Stepwise Substitution of a Helical Minibinder Against a Bacterial Antitoxin Subunit

Target, the antitoxin subunit of a bacterial toxin-antitoxin system (possibly a single domain of it): MKQQKDYIELLSNELKLLENSVATFVASCEKCKKIGLKKDYNFEELESFDSLTSKFARTSDIFTQKILKTIFFILRENTITFIDKVNLAEKLCLITSADDLIEIRDLRNLIAHEYIPENIIGLFQDIFNLSESLLKSIEMTKTYCLSFFSEK

Starting binder, a minibinder of 94 residues: NEIEREVEIMRERLEDQIDEAEFAADIMRARAKAKKDNKKLKRDLEEAIELLMEMEELMFEAETEKDLEKAMKLLNKLQEKMEKFWEIVEKASK

A model of the two together, with the target as the first chain:
């Protein structure tokens, strides 16, 4: 019933969402890296890191739950669960590491379900470490997606 | 417009629920690997996976459907399968 071109159009729209989310996430990363990991933060600095956690979760959700999911649907791959998706993505060189994306999902779930004031420095360090893998995986996948938009 | 807003709200809610269902299915698969002799758990996992596949197909069909009334019907069918999915998962966790 649905044409493959309809799914490719969906992917194009999702990539636009991803680009916007990545832009704000990268800006937040740069701001928070200038603040650095410290023992004490003022209110404005805590607000900046709160924004960072929100943008990390949003960017990771768009990438894994929209982009990768739609790509595999277009490829007619039966990637049913998150673990299935990241394992195949690693095999196809769309991401840096399935283990990293699982850690990103676990951190995203922690952000979404809990307020975490006690180990805030650890949370921020985890986001900084995983953000490099997330952003690199996004670039690898965006490069792959160019193959869907090439036409005669 | 009222139906366009209703479709968007329901779509967003069900997307979040599908993400939760995927996580639950990964956990259930891990339990089935640990208890290889539990035929009921293995059968429940297979049924849950099939429901998840059907829900994801319905979501993609709804997201690419231009007729908003048809899109809403697809999302309602998805919600019915989601209820069955959680019944299986809750039963299997006892």
């Amino acid at each position: 019933m649905k044409q493959q071109k309809d799914y490719i159009e969906l992917l194009s729209n999702e990539l636009k969402l991803l680009e916007n989310s990545v832009a704000t996430f990268v800006a937040s990363c740069e701001k928070c890296k200038k603040i650095g990991l410290k023992k004490d933060y003022n209110f404005e600095e805590l607000e900046s890191f709160d924004s960072l956690t929100s943008k990390f979760a949003r960017t990771s959700d768009i990438f894994t739950q929209k982009i990768l999911k739609t790509i595999f649907f277009i490829l007619r791959e039966n990637t049913i669960t998150f673990i299935d998706k990241v394992n195949l993505a690693e095999k196809l060189c769309l991401i840096t590491s399935a283990d990293d994306l699982i850690e990103i999902r676990d951190l995203r779930n922690l952000i979404a379900h809990e307020y975490i004031p006690e180990n805030i420095i650890g949370l921020f360090q985890d986001i900084f470490n995983l953000s490099e893998s997330l952003l690199k995986s996004i670039e690898m996948t965006k490069t792959y997606c160019l193959s869907f938009f090439s036409e005669k | 417009n009222e139906i366009e807003r209703e479709v968007e709200i329901m779509r967003e809610r069900l997307e979040d629920q599908i993400d939760e269902a995927e996580f639950a299915a990964d956990i259930m698969r891990a339990r089935a690997k640990a208890k290889k002799d539990n035929k009921k758990l293995k059968r429940d996992l297979e049924e849950a996976i099939e429901l998840l596949m059907e829900m994801e197909e319905l979501m993609f069909e709804a997201e690419t459907e231009k007729d908003l009334e048809k899109a809403m019907k697809l999302l309602n069918k998805l919600q019915e399968k989601m209820e069955k999915f959680w019944e299986i998962v809750e039963k299997a966790s006892k």

In such systems, the antitoxin restrains its partner toxin. The site on the target was formed mainly by helical residues, among them Y7, L10, K66, K69, F73, K85 and R105, together with a short loop, N78 to T81. The binder met it with two helices. On helix 1, E15, D19 and E22 lay near the target's K66, K69 and K85, while D26 reached T81 and I83. On helix 2, I49, L52 and M53 covered I80, and F60 sat among L10, K69, T70 and F73. All structures and outcomes below were computed, not measured: each variant was judged by how confidently a structure prediction model placed it against the target.

1. Step 1 made the substitution I49→L on helix 2 of the starting binder. It was predicted to leave the binder a stronger binder, and L49 was carried forward. I49 had packed against the target's I80, and L49 did the same. Elsewhere, the binder's E22 gained a hydrogen bond to the backbone of F82, while M53 lost its contact with I80. Both side chains are nonpolar and equal in size, so the contacts offered no clear reason for the gain.

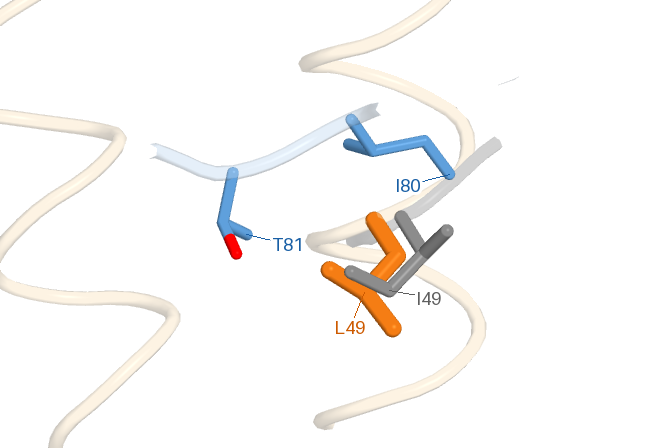
Close-up of I49→L, with the old side chain in gray, the new one in orange and the target's I80 and T81 in blue. Here and below, any dashes link polar atoms that lie close in one sampled model; the discussion ignores those that don't recur across predictions.

2. Step 2 made the substitution D19→G on helix 1. The variant was likely on par with the current lead, which was retained. D19 had formed a salt bridge with the target's K69 and packed on Q65, but it also lay near the like-charged D61. G19 only grazed Q65. Losing an attraction and a repulsion together may explain why little changed.

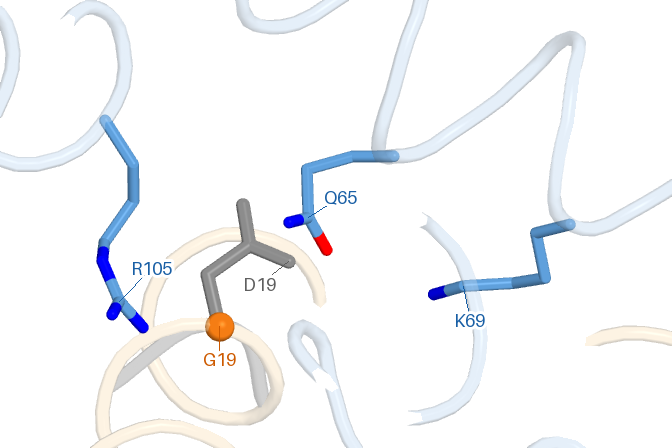
Close-up of D19→G with the target's Q65, K69 and R105.

3. Step 3 made the substitution D26→S on helix 1. It was predicted to compromise affinity for the target severely, and the current lead stood. D26 had hydrogen-bonded to T81 and to the backbone of I83, packing against both residues. With S26 the model could not place the binder reliably, so no new contacts could be read. Serine is polar but smaller and uncharged, which was probably not enough here.

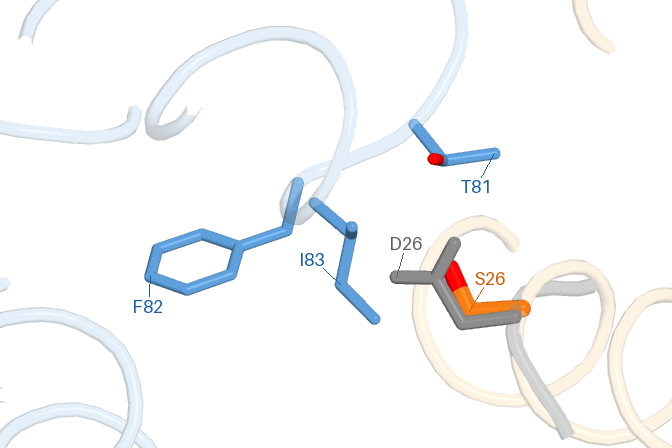
Close-up of D26→S, the variant laid onto the earlier design's pose, with the target's T81, F82 and I83.

4. Step 4 made the substitution A34→R on helix 1. Versus the current lead, the variant was probably an equally good binder, and it was not carried forward. A34 had no lasting contact with the target, and neither did R34. The added size and positive charge presumably fell outside the interface.

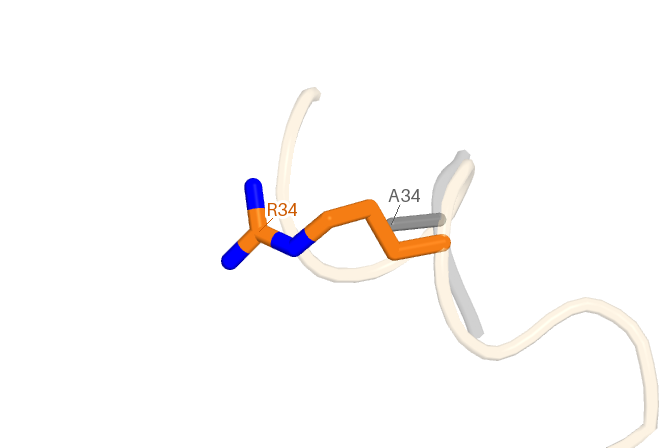
Close-up of A34→R, where no target residue is close enough to be drawn.

5. Step 5 combined two substitutions on helix 1, E20→L and D26→P. Together they were predicted to lower affinity greatly, and the current lead was kept. E20 had hydrogen-bonded to the target's H113, and D26 had held T81 and I83. The predicted placement of the variant was too uncertain to show what replaced them. The nonpolar P26 could not have renewed the side-chain hydrogen bonds of D26, a likely contributor given step 3, but the share of L20 remained unknown.

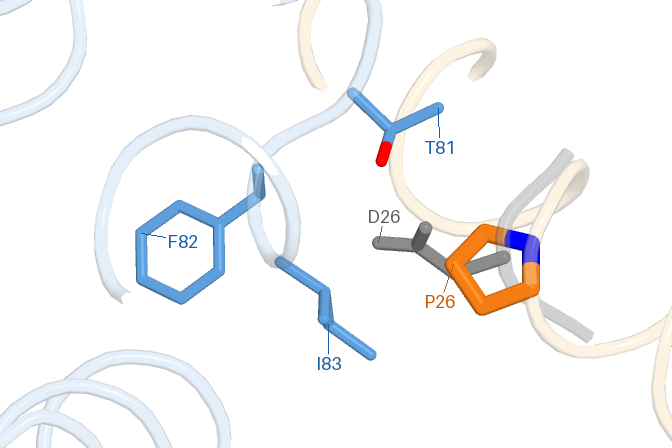
Close-up of D26→P, the variant laid onto the earlier design's pose, with the target's T81, F82 and I83.

6. Step 6 made the substitution D26→A alone. It was predicted to leave the binder a far weaker binder, and the current lead was unchanged. The hydrogen bonds from D26 to T81 and to the backbone of I83 were again at stake, and again the model settled on no dependable arrangement. Alanine is small and nonpolar, so it could not have replaced those bonds, which probably accounts for much of the loss.

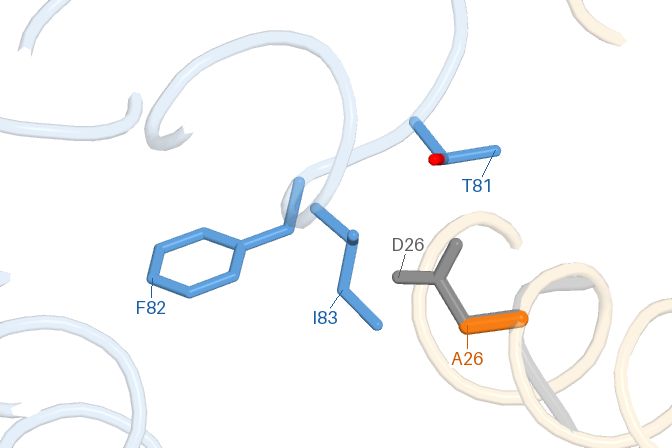
Close-up of D26→A, the variant laid onto the earlier design's pose, with the target's T81, F82 and I83.

7. Step 7 made the substitution E20→A on helix 1. The variant was likely on par with the current lead, which stayed in place. E20 had hydrogen-bonded to the target's H113, whereas A20 made no lasting contact. That bond therefore seemed to contribute little to the predicted binding.

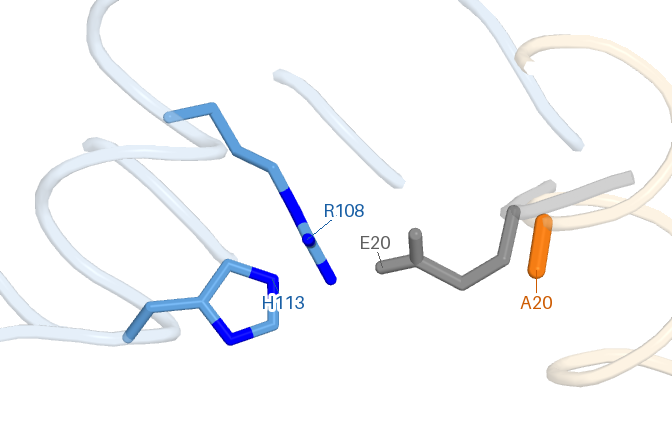
Close-up of E20→A with the target's R108 and H113.

8. Step 8 made the substitution E22→D on helix 1. It was predicted to compromise affinity for the target severely, and E22 was retained. E22 had formed salt bridges with K69 and K85, packed on T81 and hydrogen-bonded to the backbone of F82. The model gave D22 no trustworthy position. Aspartate keeps the negative charge but is shorter, so reach probably mattered as well as charge.

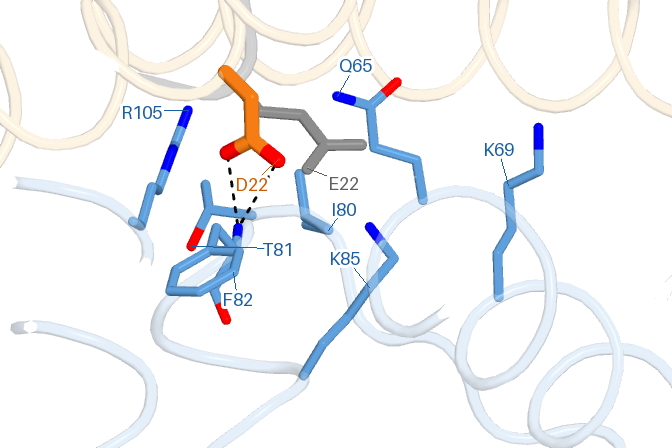
Close-up of E22→D with the target's Q65, K69, I80, T81, F82, K85 and R105.

9. Step 9 made the substitution E22→K at the same position. Versus the current lead, the variant was probably a much weaker binder, and it was set aside. The contacts at risk were those of step 8, above all the salt bridges with K69 and K85. The variant's pose was too doubtful to interpret, but a positive side chain facing two lysines would be expected to repel them.

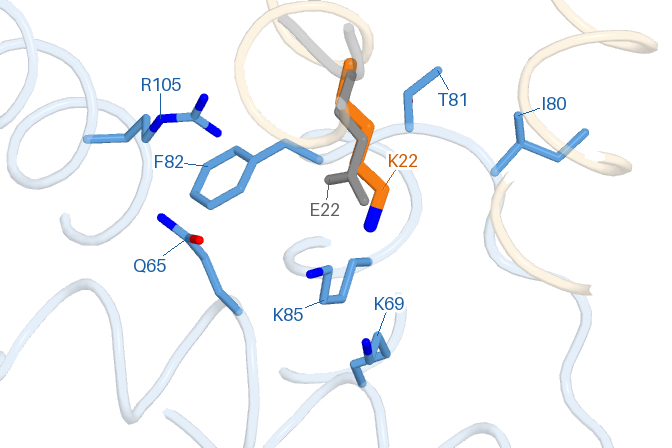
Close-up of E22→K with the target's Q65, K69, I80, T81, F82, K85 and R105.

10. Step 10 combined E20→N and F23→Y, both on helix 1. The pair was predicted to lower affinity greatly, and the current lead was kept. E20 had hydrogen-bonded to H113, and F23 had packed on R105. No reliable pose emerged to show the new contacts. Since E20→A had been tolerated, loss of the H113 bond alone was an unlikely cause. The damage could not, however, be assigned to N20 or to Y23, whose ring carries an added polar group.

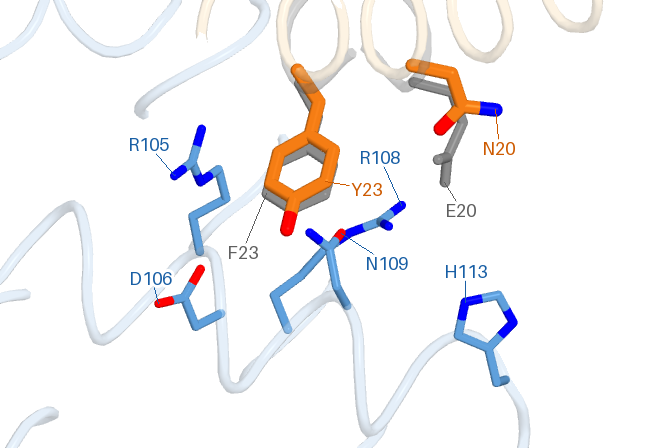
Close-up of E20→N and F23→Y with the target's R105, D106, R108, N109 and H113.

11. Step 11 made the substitution F60→L on helix 2. It was predicted to leave the binder a far weaker binder, and F60 was retained. F60 had packed against Y7, L10, K69, T70 and F73, a broad set of target residues. The model found no convincing placement for the L60 variant. Leucine is nonpolar too, but it is smaller and lacks an aromatic ring, so it probably filled this site poorly.

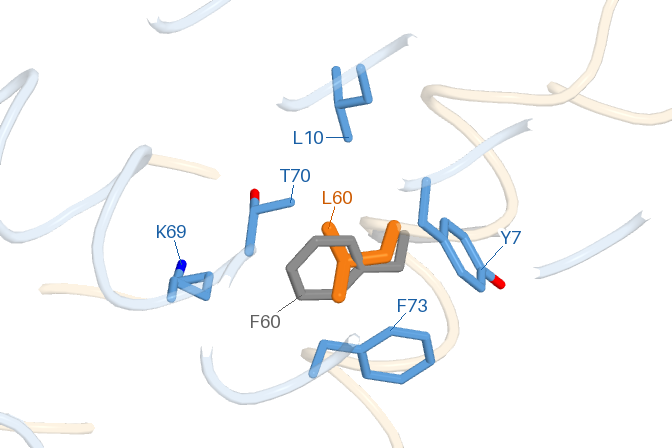
Close-up of F60→L with the target's Y7, L10, K69, T70 and F73.

12. Step 12 made the substitution F23→W on helix 1. The variant was likely a better binder than the current lead, and W23 was carried forward. F23 had packed on the target's R105, and W23 kept that contact. The larger aromatic surface may have covered the arginine more fully, although the list of contacts did not change.

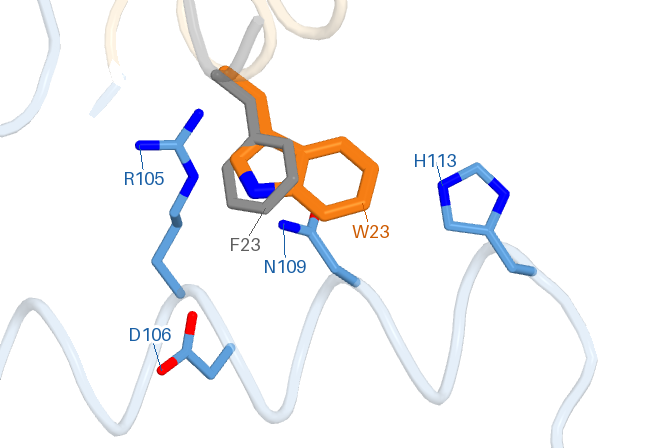
Close-up of F23→W with the target's R105, D106, N109 and H113.

13. Step 13 combined E22→Q on helix 1 with E61→A on helix 2. The pair was predicted to compromise affinity for the target severely, and neither change was kept. E22 had bridged K69 and K85 and packed on T81; Q22 kept only the packing. E61 had packed on K2, a contact A61 lacked. Around them, D19 lost its salt bridge with K69, and T64 and E65 lost contacts with K2, while F60 gained packing on Y7. Loss of the charge at position 22 was a probable factor, but the effect of A61 was not separated.

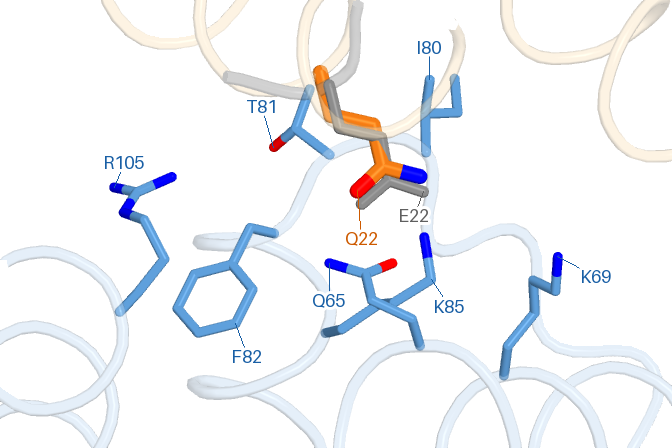
Close-up of E22→Q with the target's Q65, K69, I80, T81, F82, K85 and R105.

14. Step 14 made the substitution E15→Q on helix 1. Versus the current lead, the variant was probably the weaker binder, and E15 was retained. E15 had formed a salt bridge with the target's K66. Q15, similar in size but uncharged, made only slight contact with Q65 and K69. The missing charge is the likeliest reason.

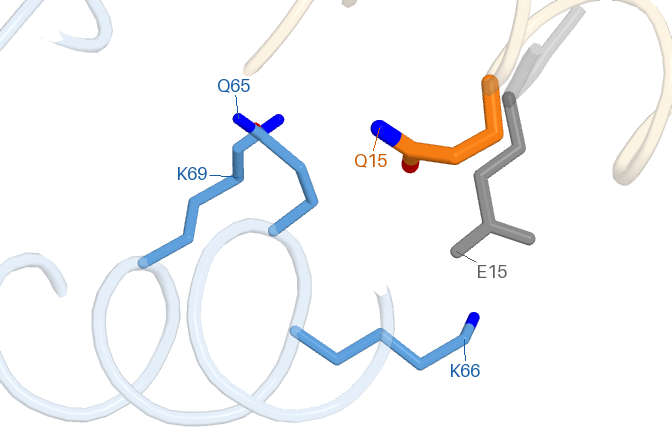
Close-up of E15→Q with the target's Q65, K66 and K69.

15. Step 15 made the substitution E56→D on helix 2. It was predicted to raise affinity, and D56 was carried forward. E56 had packed on K69 and formed salt bridges with K69 and K85. D56 kept only the salt bridge with K69, and D19 lost its own bridge to that lysine. The variant thus improved while contacts were lost, a result the contacts do not explain.

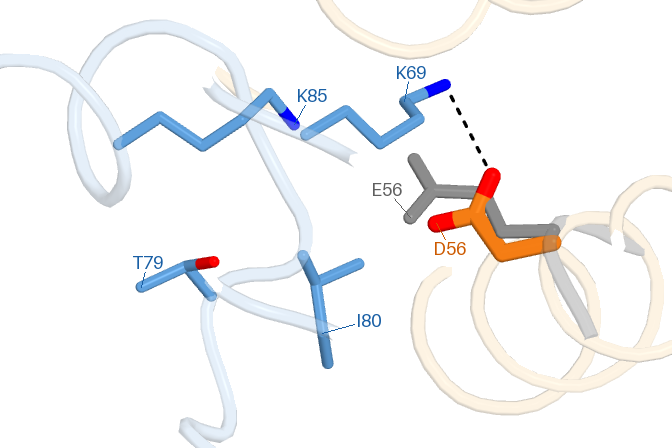
Close-up of E56→D with the target's K69, T79, I80 and K85.

16. Step 16 made the substitution T64→I on helix 2. It was predicted to leave the binder a stronger binder, and I64 was carried forward. T64 had packed on K2, D6 and Y7, and its backbone had hydrogen-bonded to K2. I64 gave up K2 and packed on Q3, D6 and Y7. F60 also gained packing on Y7, and E63 no longer sat close to the like-charged E14. The larger, nonpolar side chain probably suited the surface around Y7 better.

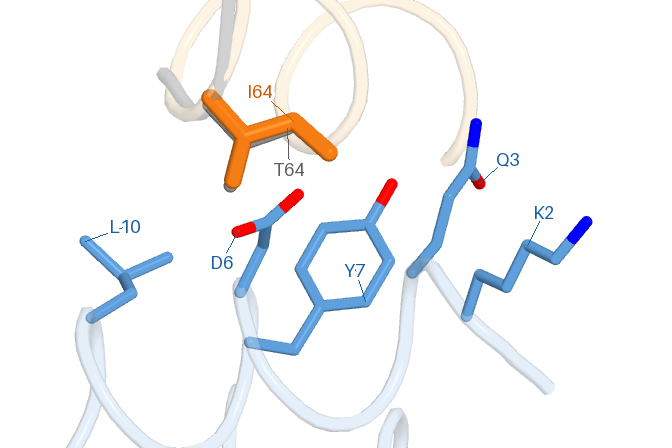
Close-up of T64→I with the target's K2, Q3, D6, Y7 and L10.

17. Step 17 combined D19→G on helix 1 with E63→K on helix 2. The variant was likely a better binder than the current lead, and both changes were carried forward. D19 had hydrogen-bonded to Q65 and packed on it; G19 kept only a backbone hydrogen bond to R105. E63 had packed on L10; K63 did so too and added a salt bridge with E14, despite lying near the like-charged K66. E22 gained a hydrogen bond to Q65, and the backbone of F60 gained one to Y7. Because D19→G alone had changed little in step 2, the new charge pairing of K63 may have helped, but K63 was never tested alone.

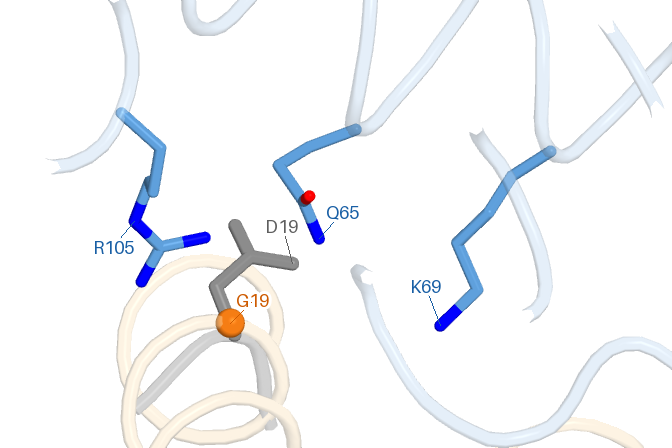
Close-up of D19→G with the target's Q65, K69 and R105.

18. Step 18 made the substitution F60→W on helix 2. It was predicted to spare affinity for the target, and F60 was retained. W60 kept the backbone hydrogen bond to Y7 and the packing on Y7, K69, T70 and F73, but lost L10. E20 gained a salt bridge with R105, while L49 lost its contact with I80. With step 11, this suggested that an aromatic ring was what mattered here.

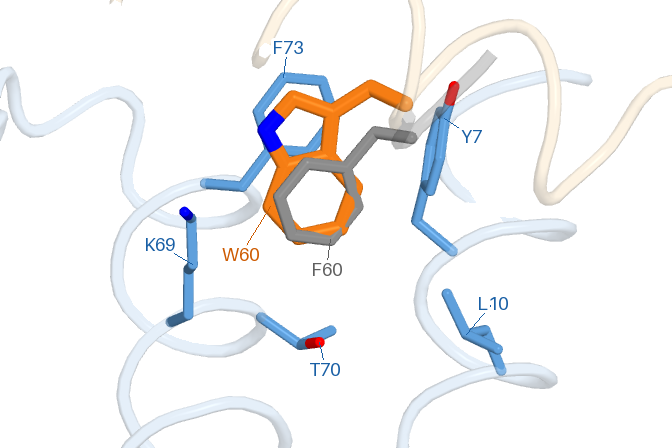
Close-up of F60→W with the target's Y7, L10, K69, T70 and F73.

The best design overall was therefore the lead from step 17, which carried G19, W23, L49, D56, K63 and I64. It was predicted to bind far better than the starting binder, with a confidently modelled interface: NEIEREVEIMRERLEDQIGEAEWAADIMRARAKAKKDNKKLKRDLEEALELLMEMDELMFEAKIEKDLEKAMKLLNKLQEKMEKFWEIVEKASK

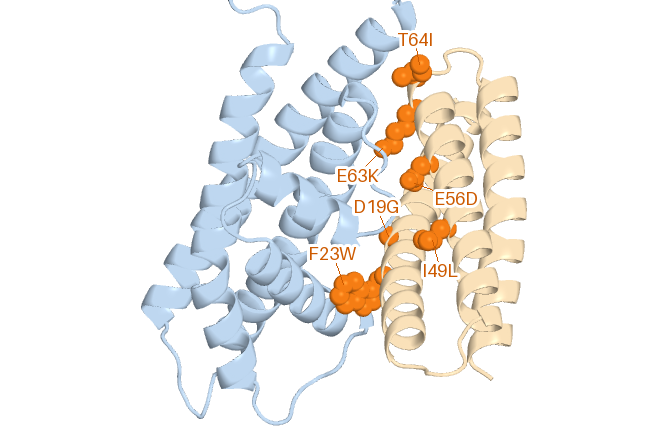
The whole final complex, with the target in pale blue, the binder in pale orange and the side chains that differ from the start as orange spheres.

Taken together, the predictions favored a binder that answers this target's positive charges with well-placed acids. Position 22 called for glutamate, facing K69 and K85: the shorter aspartate and the reversed charge of lysine both failed, as did neutral glutamine, though only alongside E61→A. Position 15 favored glutamate near K66. Position 56 favored aspartate over glutamate near K69, for reasons the contacts left open. Position 26 called for aspartate beside T81 and I83; serine and alanine failed there, and so did proline when paired with E20→L.

The predictions also favored nonpolar and aromatic side chains at set points. Position 60 needed an aromatic ring among Y7, K69, T70 and F73, with phenylalanine and tryptophan alike and leucine poor. Position 23 favored tryptophan against R105; tyrosine was seen only in a failing pair. Leucine at 49 against I80, and isoleucine at 64 beside Y7, were each preferred to the residue they replaced. Lysine at 63, near E14, looked promising but was tested only with G19.

Positions 19, 20 and 34 were more forgiving: D19→G, E20→A and A34→R each changed little alone. What the predictions advise against is removing the acids at 15, 22 or 26, shortening the one at 22, or giving up the aromatic ring at 60.